Substitutions in a nanobody directed at an actinomycete winged helix-turn-helix protein

A leucine on one strand of the target, a winged helix-turn-helix domain-containing protein from Actinomycetes, meets several side chains of the starting nanobody at once. Two lysines lie nearby, and a helix supplies an arginine. All complex structures described here are predictions, and effects on binding are computed from them, not measured.

Target sequence: MEPEELTGAALLAACSALANPHRLRILGALADGRQYVSLLARQLGMSRPLLHMHLQKLQAAGLVTGSLELSEDGKAVKYFDAVPFALEITPQIVKSALPTLPDTATTAADPEKEASLCPPPTPECCSSSVSSS

Starting nanobody: QVQLVESGGGLVQAGGSLRLSCAASGSISGIIIEGWYRQAPGKQRELVAAIDSSGSTLYADSVKGRFTISRDNAKNTVYLQMNSLKPGDTAVYYCNLEREVGGDYEDYWGQGTQVTVSS

Here is the predicted structure of the unmutated complex.
């Protein structure tokens, strides 16, 4: 695949993955080179289950890659490395990505949160009235 | 606790094939890496092949192109397909499962299965 095509799905996944302080710190720690999970967790002061969850989200968005390597002890170990991504986000790039954007109605269709974009007294209008600002 | 049971070893002539199986049972959530290691008499245990939860693989140089590791998630079983076997592949093969539960890394090994390749 040629690298410069930014689909709406890829744009949304990258933005979602980047919207978390833990994941930004993980990416920053990986900027200096690849790391295995236990060392990265120690460096970040993060539990390994929490780190693993965040690494999975970053990997699903294509922002990190995991690989198996042979350690000096002769054991297979999992390393993560940051993908050398560079995102340019402008209104024109977003416009070009719209045809491949996943259906956003399901985001507003969380049954427990259908009023997330609506004022509380009139819930039926909020999803169609996302304020254009 | 995880229990690992290897099977599929045996005697085979050089150039032949075997498929090893490693069935995991018990509490098997949180798997990070599964793999096969081997130990020949008088030698240290060495990695043969590994597979992670995302399907990425690693092979020792001595087996690359001849061996294939795979996983059947429904059966919690990891396989090692060994083709073009050589007498130097003779060893006890151990499966290994590494997982993380509750912040702890846990490391499990099978009892081993003998593979003997006759010339």
């Amino acid at each position: 695949m040629e690298p410069e095509e930014l689909t709406g799905a890829a744009l949304l996944a990258a933005c979602s993955a980047l919207a978390n302080p833990h994941r930004l710190r993980i990416l920053g720690a990986l900027a200096d080179g690849r790391q295995y999970v236990s060392l990265l967790a120690r460096q970040l002061g993060m539990s390994r289950p929490l780190l693993h969850m965040h690494l999975q989200k970053l990997q699903a968005a294509g922002l990190v890659t995991g690989s198996l390597e042979l350690s000096e002890d002769g054991k297979a170990v999992k390393y993560f490395d940051a993908v050398p991504f560079a995102l340019e986000i402008t209104p024109q790039i977003v416009k070009s990505a719209l045809p491949t954007l996943p259906d956003t109605a399901t985001t507003a269709a969380d049954p427990e949160k259908e009023a997330s974009l609506c004022p509380p007294p009139t819930p039926e209008c909020c999803s169609s009235s996302v304020s254009s600002s | 606790q995880v229990q690992l049971v290897e099977s599929g070893g045996g005697l085979v002539q050089a150039g032949g094939s075997l498929r090893l199986s490693c069935a995991a049972s018990g509490s098997i959530s949180g798997i990070i890496i599964e793999g096969w290691y081997r130990q020949a008499p008088g030698k240290q245990r060495e990695l043969v092949a590994a597979i992670d939860s995302s399907g990425s693989t690693l092979y020792a140089d001595s087996v690359k192109g001849r061996f294939t590791i795979s996983r059947d998630n429904a059966k919690n079983t990891v396989y090692l397909q060994m083709n073009s076997l050589k007498p130097g592949d003779t060893a006890v093969y151990y499966c290994n499962l590494e997982r993380e539960v509750g912040g702890d890394y846990e490391d499990y090994w099978g009892q081993g299965t003998q593979v003997t390749v006759s010339s």

Numbering is sequential along each chain, with no antibody scheme applied. Substitutions are always in the nanobody, and each step modifies the current lead, initially the starting design.

Step 1 combines I33V, D52S, E100R and G103K. Ile33 rests against target Leu68, Ala76 and Val77, while Asp52 contacts Leu68 and forms a salt bridge with Lys78. Glu100 lies against target Arg48 and Pro49, and Gly103 grazes Pro49. The mutant is predicted to be affinity-reducing and is set aside. It cannot be placed reliably on the target. Replacing two acids and adding two bases plausibly suits this positively charged site poorly.

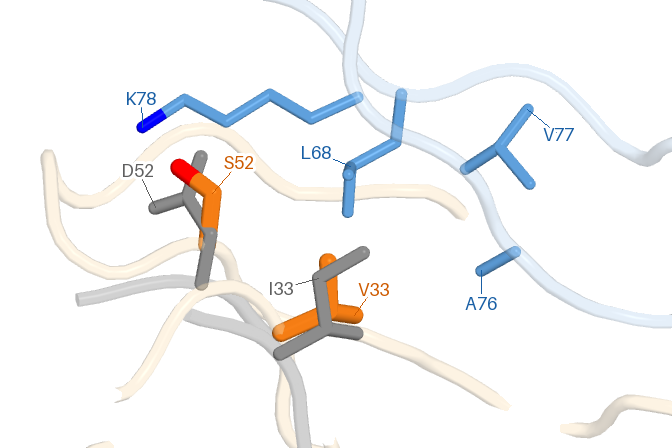
I33V and D52S beside target Leu68, Ala76, Val77 and Lys78, with old side chains gray, new ones orange and target residues blue. Dashes in these pictures mark polar contacts in a single prediction; the discussion ignores those that don't recur across predictions.

Step 2 makes D52V and E100Q, replacing the acids next to target Lys78 and Arg48. Against the target, this form is predicted to perform worse than the current lead. Again no dependable complex emerges. Glutamine keeps roughly the shape of glutamate and valine cannot form a salt bridge, so lost negative charge is a likely cause.

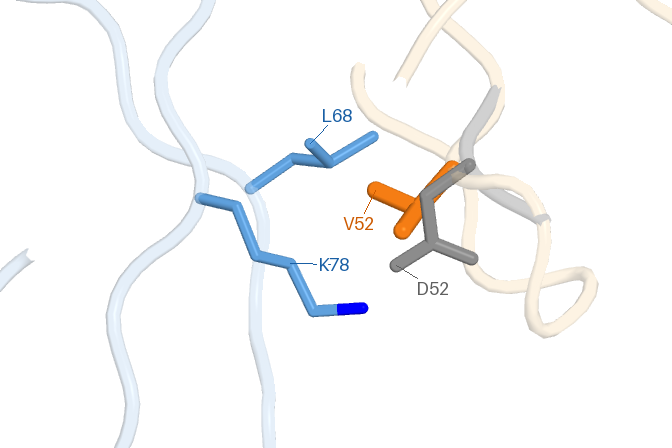
D52V, laid onto the earlier pose, with target Leu68 and Lys78.

Step 3 introduces I33P, S54R, L58T and Y105I. Ile33 and Leu58 both contact target Leu68, with Leu58 extending to Glu69 and Leu70. Ser54 skims target Gln59 and Lys78, and Tyr105 leans on Arg48. The variant is predicted to bind less tightly than the current lead. Its position is uncertain, but proline and threonine probably cover the nonpolar strand surface less well.

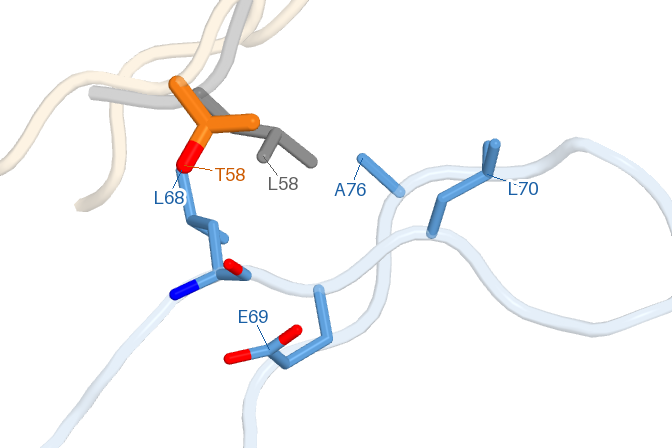
L58T, laid onto the earlier pose, with target Leu68, Glu69, Leu70 and Ala76.

Step 4 combines S54D, T57I, E100R and D107Y. Ser54 and Thr57 make only marginal contacts, whereas Glu100 adjoins target Arg48 and Asp107 pairs with target Lys75. The predicted classification is affinity-reducing, and the starting design stays. No reliable arrangement is found. The changes remove the Lys75 salt-bridge partner and put an arginine where it could repel Arg48.

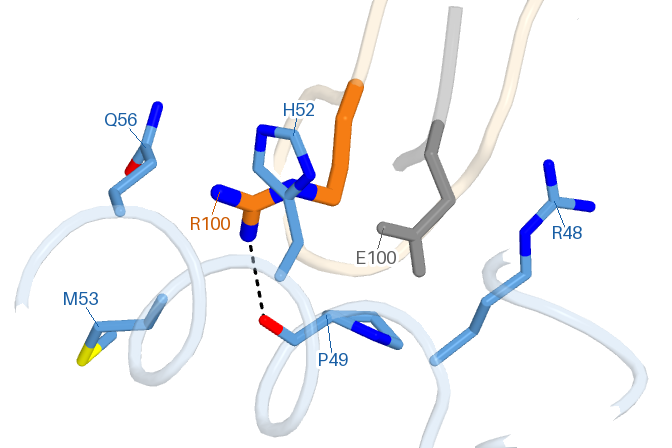
E100R with target Arg48, Pro49, His52, Met53 and Gln56.

Step 5 makes S56N and V101A. Ser56 brushes target Gly66 and Leu68, and Val101 has no consistent contact. This form is predicted to perform better than the current lead, and both substitutions are carried forward. Asn56 makes the same faint contacts and Ala101 makes no lasting ones, so the contacts do not explain the gain.

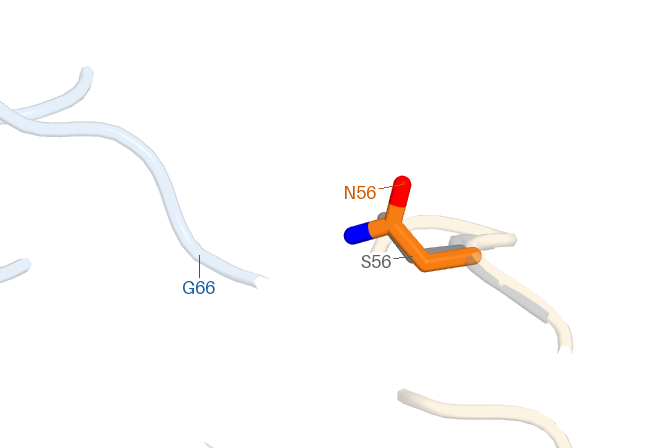
S56N next to target Gly66.

Step 6 introduces I31L, L58F, E98N and E100D. Ile31 has no stable partner, and Leu58 covers target Leu68, Glu69, Leu70 and Ala76. In this lead, Glu98 and Glu100 form salt bridges with target Lys75 and Arg48, respectively. The variant is predicted to bind more tightly and becomes the current lead.

The nanobody shifts, and Leu31 settles against target Val37, His52, Leu55, Gln56 and Phe80, its backbone hydrogen-bonding to His52. Asp100 keeps the Arg48 salt bridge and also bonds to His52. In CDR3, Ala101 contacts target Val37 and makes a backbone-to-backbone hydrogen bond with Lys78, while the Gly103 backbone bonds to Lys75. Meanwhile, Phe58 loses target Ala76, and Asn98 and Asn96 largely let go of Lys75. The newly covered patch and backbone bonds probably outweigh these losses, though no single substitution can be credited.

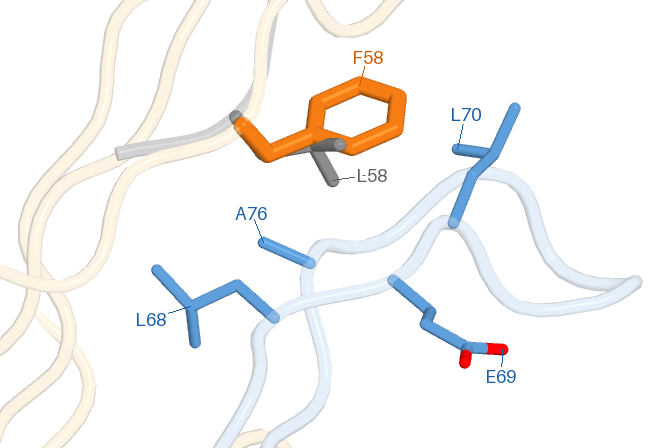
L58F with target Leu68, Glu69, Leu70 and Ala76.

Step 7 combines G30K, L31W, R99Y and G103S. The two glycines make backbone hydrogen bonds to target Gln56 and Lys75, Leu31 occupies its patch, and Arg99 grazes target His52. The mutant is classed as affinity-reducing in the prediction and is dropped. Trp31 retains only target His52 and Gln56, Lys30 and Tyr99 find no steady partner, and Ser103 merely skims Arg48. Both glycine bonds disappear, as do those from Ser54 and Asn56. Tryptophan may be too bulky for the patch.

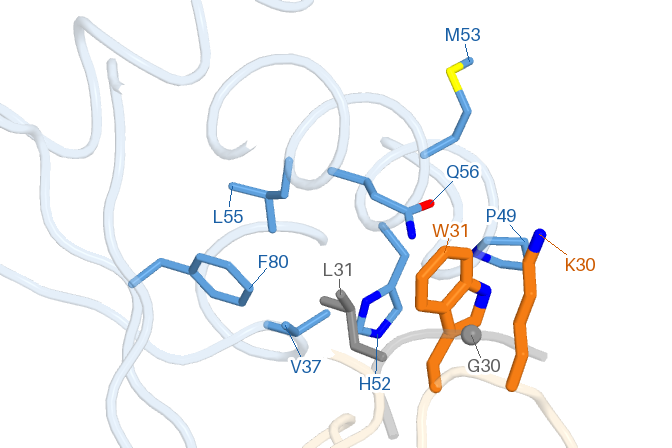
L31W and G30K with target Val37, His52, Leu55, Gln56, Phe80 and nearby residues.

Step 8 makes I33P and G103P. Ile33 contacts target Leu68, Ala76, Val77 and Lys78, and the Gly103 backbone bonds to Lys75. This form is predicted to perform far worse than the current lead. It yields no trustworthy complex. Proline restricts the backbone and lacks an amide hydrogen, which could disturb either loop.

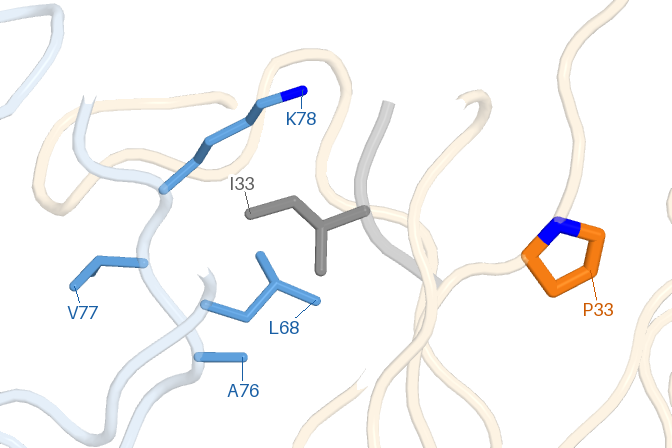
I33P, laid onto the earlier pose, with target Leu68, Ala76, Val77 and Lys78.

Step 9 introduces S54T and N56Y. In the current lead, Ser54 hydrogen-bonds to target Gln59 and Asn56 to the backbone of target Gly66. The variant is expected to bind less tightly and is not kept. Both replacements make only glancing contact, and the loss of the two hydrogen bonds probably accounts for the decline.

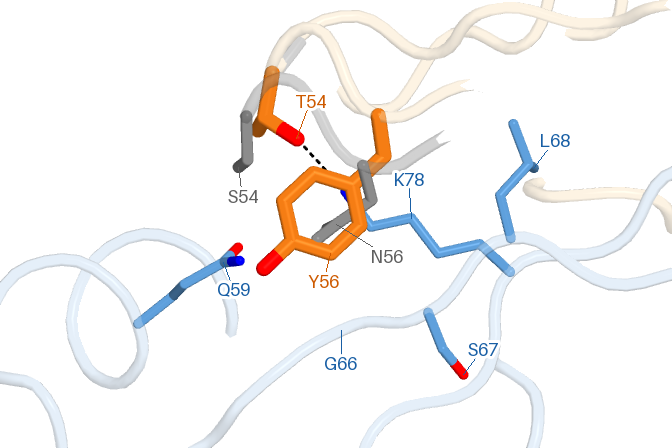
N56Y and S54T with target Gln59, Gly66, Ser67, Leu68 and Lys78.

Step 10 combines A50E and F58M. Ala50 sits just within reach of target Leu68 and Ala76, and Phe58 lies along Leu68, Glu69 and Leu70. The predicted effect is strongly affinity-reducing, so the lead stands. The complex cannot be modelled with confidence. Forcing a glutamate against nonpolar residues is a plausible cause, although methionine is not tested separately.

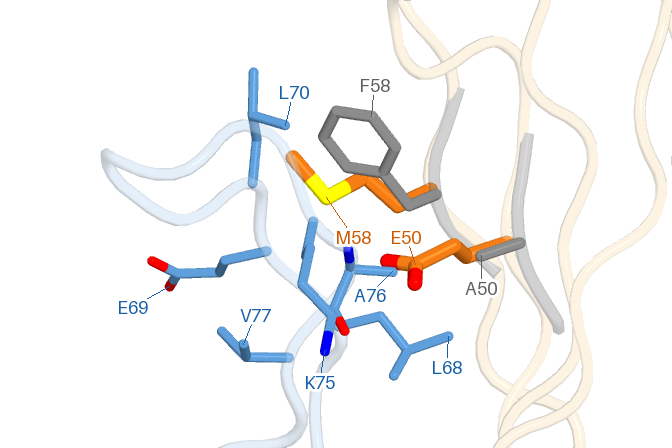
F58M and A50E, laid onto the earlier pose, with target Leu68, Glu69, Leu70, Lys75, Ala76 and Val77.

Step 11 makes S53E and F58L. Ser53 has no persistent contact, and Phe58 covers target Leu68, Glu69 and Leu70. This form is predicted to outperform the current lead and replaces it. Glu53 forms a salt bridge with target Lys78 and a hydrogen bond to Gln59, while the restored Leu58 regains Ala76. Asp52 packs less closely against Lys78 but keeps its salt bridge. Both the second acid and the wider nonpolar contact may contribute.

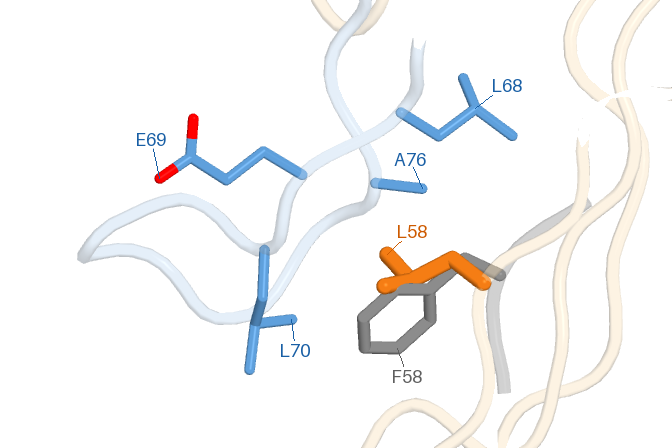
F58L with target Leu68, Glu69, Leu70 and Ala76.

Step 12 introduces S54R and L58A. Ser54 bonds to target Gln59, and Leu58 spans Leu68, Glu69, Leu70 and Ala76. The variant is predicted to bind much less tightly than the current lead. Arg54 still bonds to target Gln59, but Ala58 reaches only Leu68. Framework Tyr37 loses its contact with target Lys75 and its bond to the Ala76 backbone, and Glu53 releases Gln59. Shortening residue 58 probably loosens the neighboring interface.

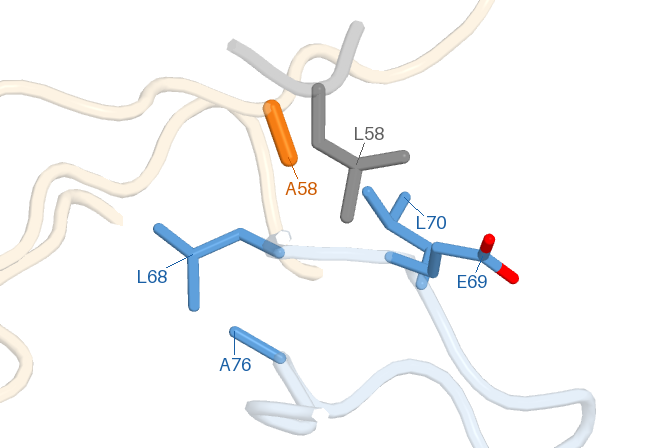
L58A with target Leu68, Glu69, Leu70 and Ala76.

Step 13 combines L31F, S54T, D100H and A101F. Leu31 contacts target His52, Leu55, Gln56 and Phe80, and Ser54 bonds to Gln59. Asp100 pairs with target Arg48, while Ala101 touches Val37 and bonds to the Lys78 backbone. The mutant is computed to be affinity-reducing and is discarded. Phe31 trades target Gln56 and Phe80 for Val37 and Leu51, Thr54 loses the Gln59 bond, and His100 offers Arg48 only a hydrogen bond. Phe101 disengages and the Gly103 bond is lost, suggesting that CDR3 fits poorly with larger residues.

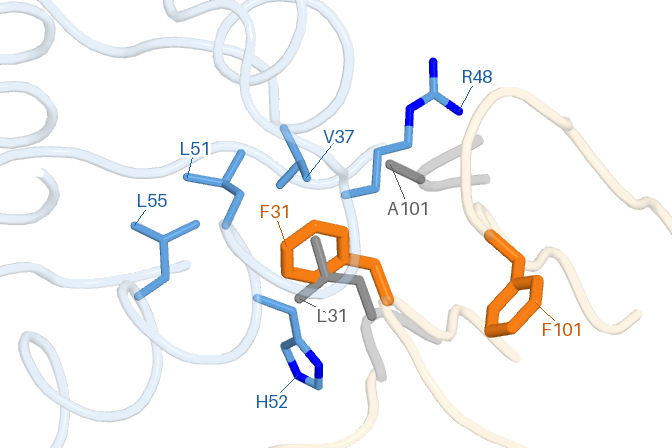
L31F and A101F with target Val37, Arg48, Leu51, His52 and Leu55, the old binder laid onto the new pose.

Step 14 makes L58V and D100Y. Leu58 covers the target strands from Leu68 across to Ala76, and Asp100 pairs with Arg48. This form is predicted to perform far worse than the current lead. Val58 misses target Ala76, and Tyr100 rests against Pro49 and His52 instead of Arg48. The Ala101 and Gly103 backbone bonds and the Asp107 salt bridge also vanish, so Asp100 may help hold CDR3 in place.

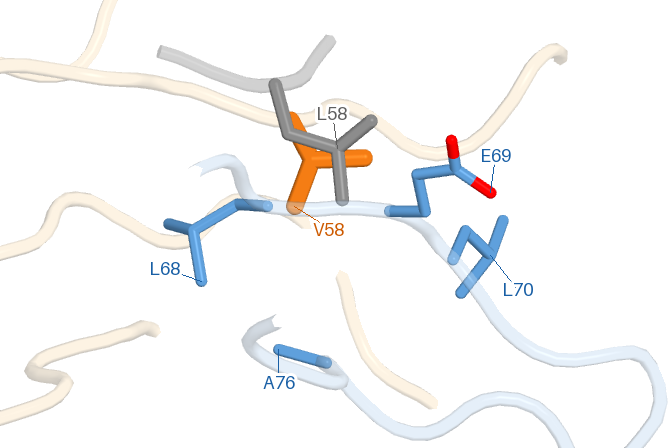
L58V with target Leu68, Glu69, Leu70 and Ala76.

Step 15 introduces I33P, I51H, N56D and G103D. Ile33 contacts target Leu68, Ala76, Val77 and Lys78, and Ile51 grazes Leu68. Asn56 bonds to the target Gly66 backbone, and Gly103 to Lys75. The variant is predicted to bind much less tightly and is not retained. The nanobody shifts: Pro33 loses target Lys78, Asp56 pairs with that lysine instead of bonding to Gly66, His51 remains marginal, and Asp103 disengages. Although Ile32 gains contacts, Leu31 leaves target His52, Leu55 and Gln56. Extra acids evidently need not compensate for displaced packing.

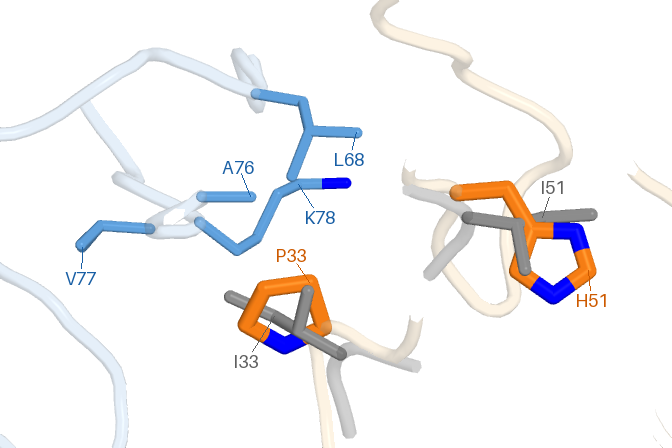
I33P and I51H with target Leu68, Ala76, Val77 and Lys78, the old binder laid onto the new pose.

The best design overall comes from step 11 and carries I31L, S53E, S56N, E98N, E100D and V101A. It is predicted to bind far better than the starting design, with moderate confidence in the modelled interface.

Final nanobody: QVQLVESGGGLVQAGGSLRLSCAASGSISGLIIEGWYRQAPGKQRELVAAIDESGNTLYADSVKGRFTISRDNAKNTVYLQMNSLKPGDTAVYYCNLNRDAGGDYEDYWGQGTQVTVSS

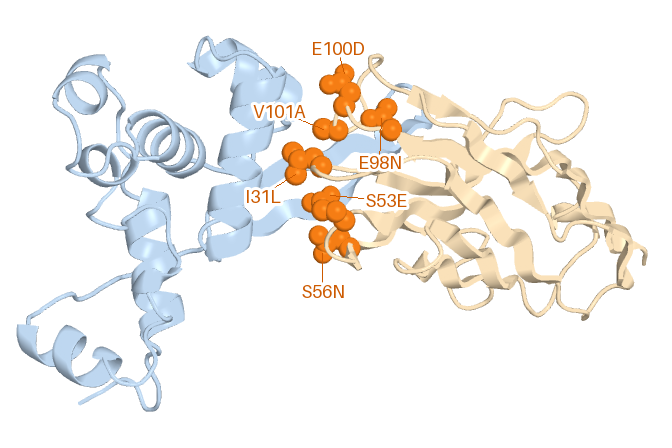
The final complex, with the target pale blue, the nanobody pale orange and side chains that differ from the start as orange spheres.

Because every step changes several residues, individual preferences remain inferences. The predictions favor nonpolar coverage of target Leu68, Leu70 and Ala76 by nanobody Ile33, Leu47 and Leu58, with Tyr37 bonding to the Ala76 backbone. They also favor leucine at 31, against target His52, Leu55, Gln56 and Phe80. Acids suit the basic residues: Asp52 and Glu53 face target Lys78, Asp100 faces Arg48, and Asp107 faces Lys75. Compact polar Ser54 and Asn56 supply hydrogen bonds, and small Ala101 and Gly103 let the CDR3 backbone approach the target. The predictions argue against removing those acids, proline at 33, shorter side chains at 58, aromatic rings at 31, a charge at 50, and added bulk at 101 or 103.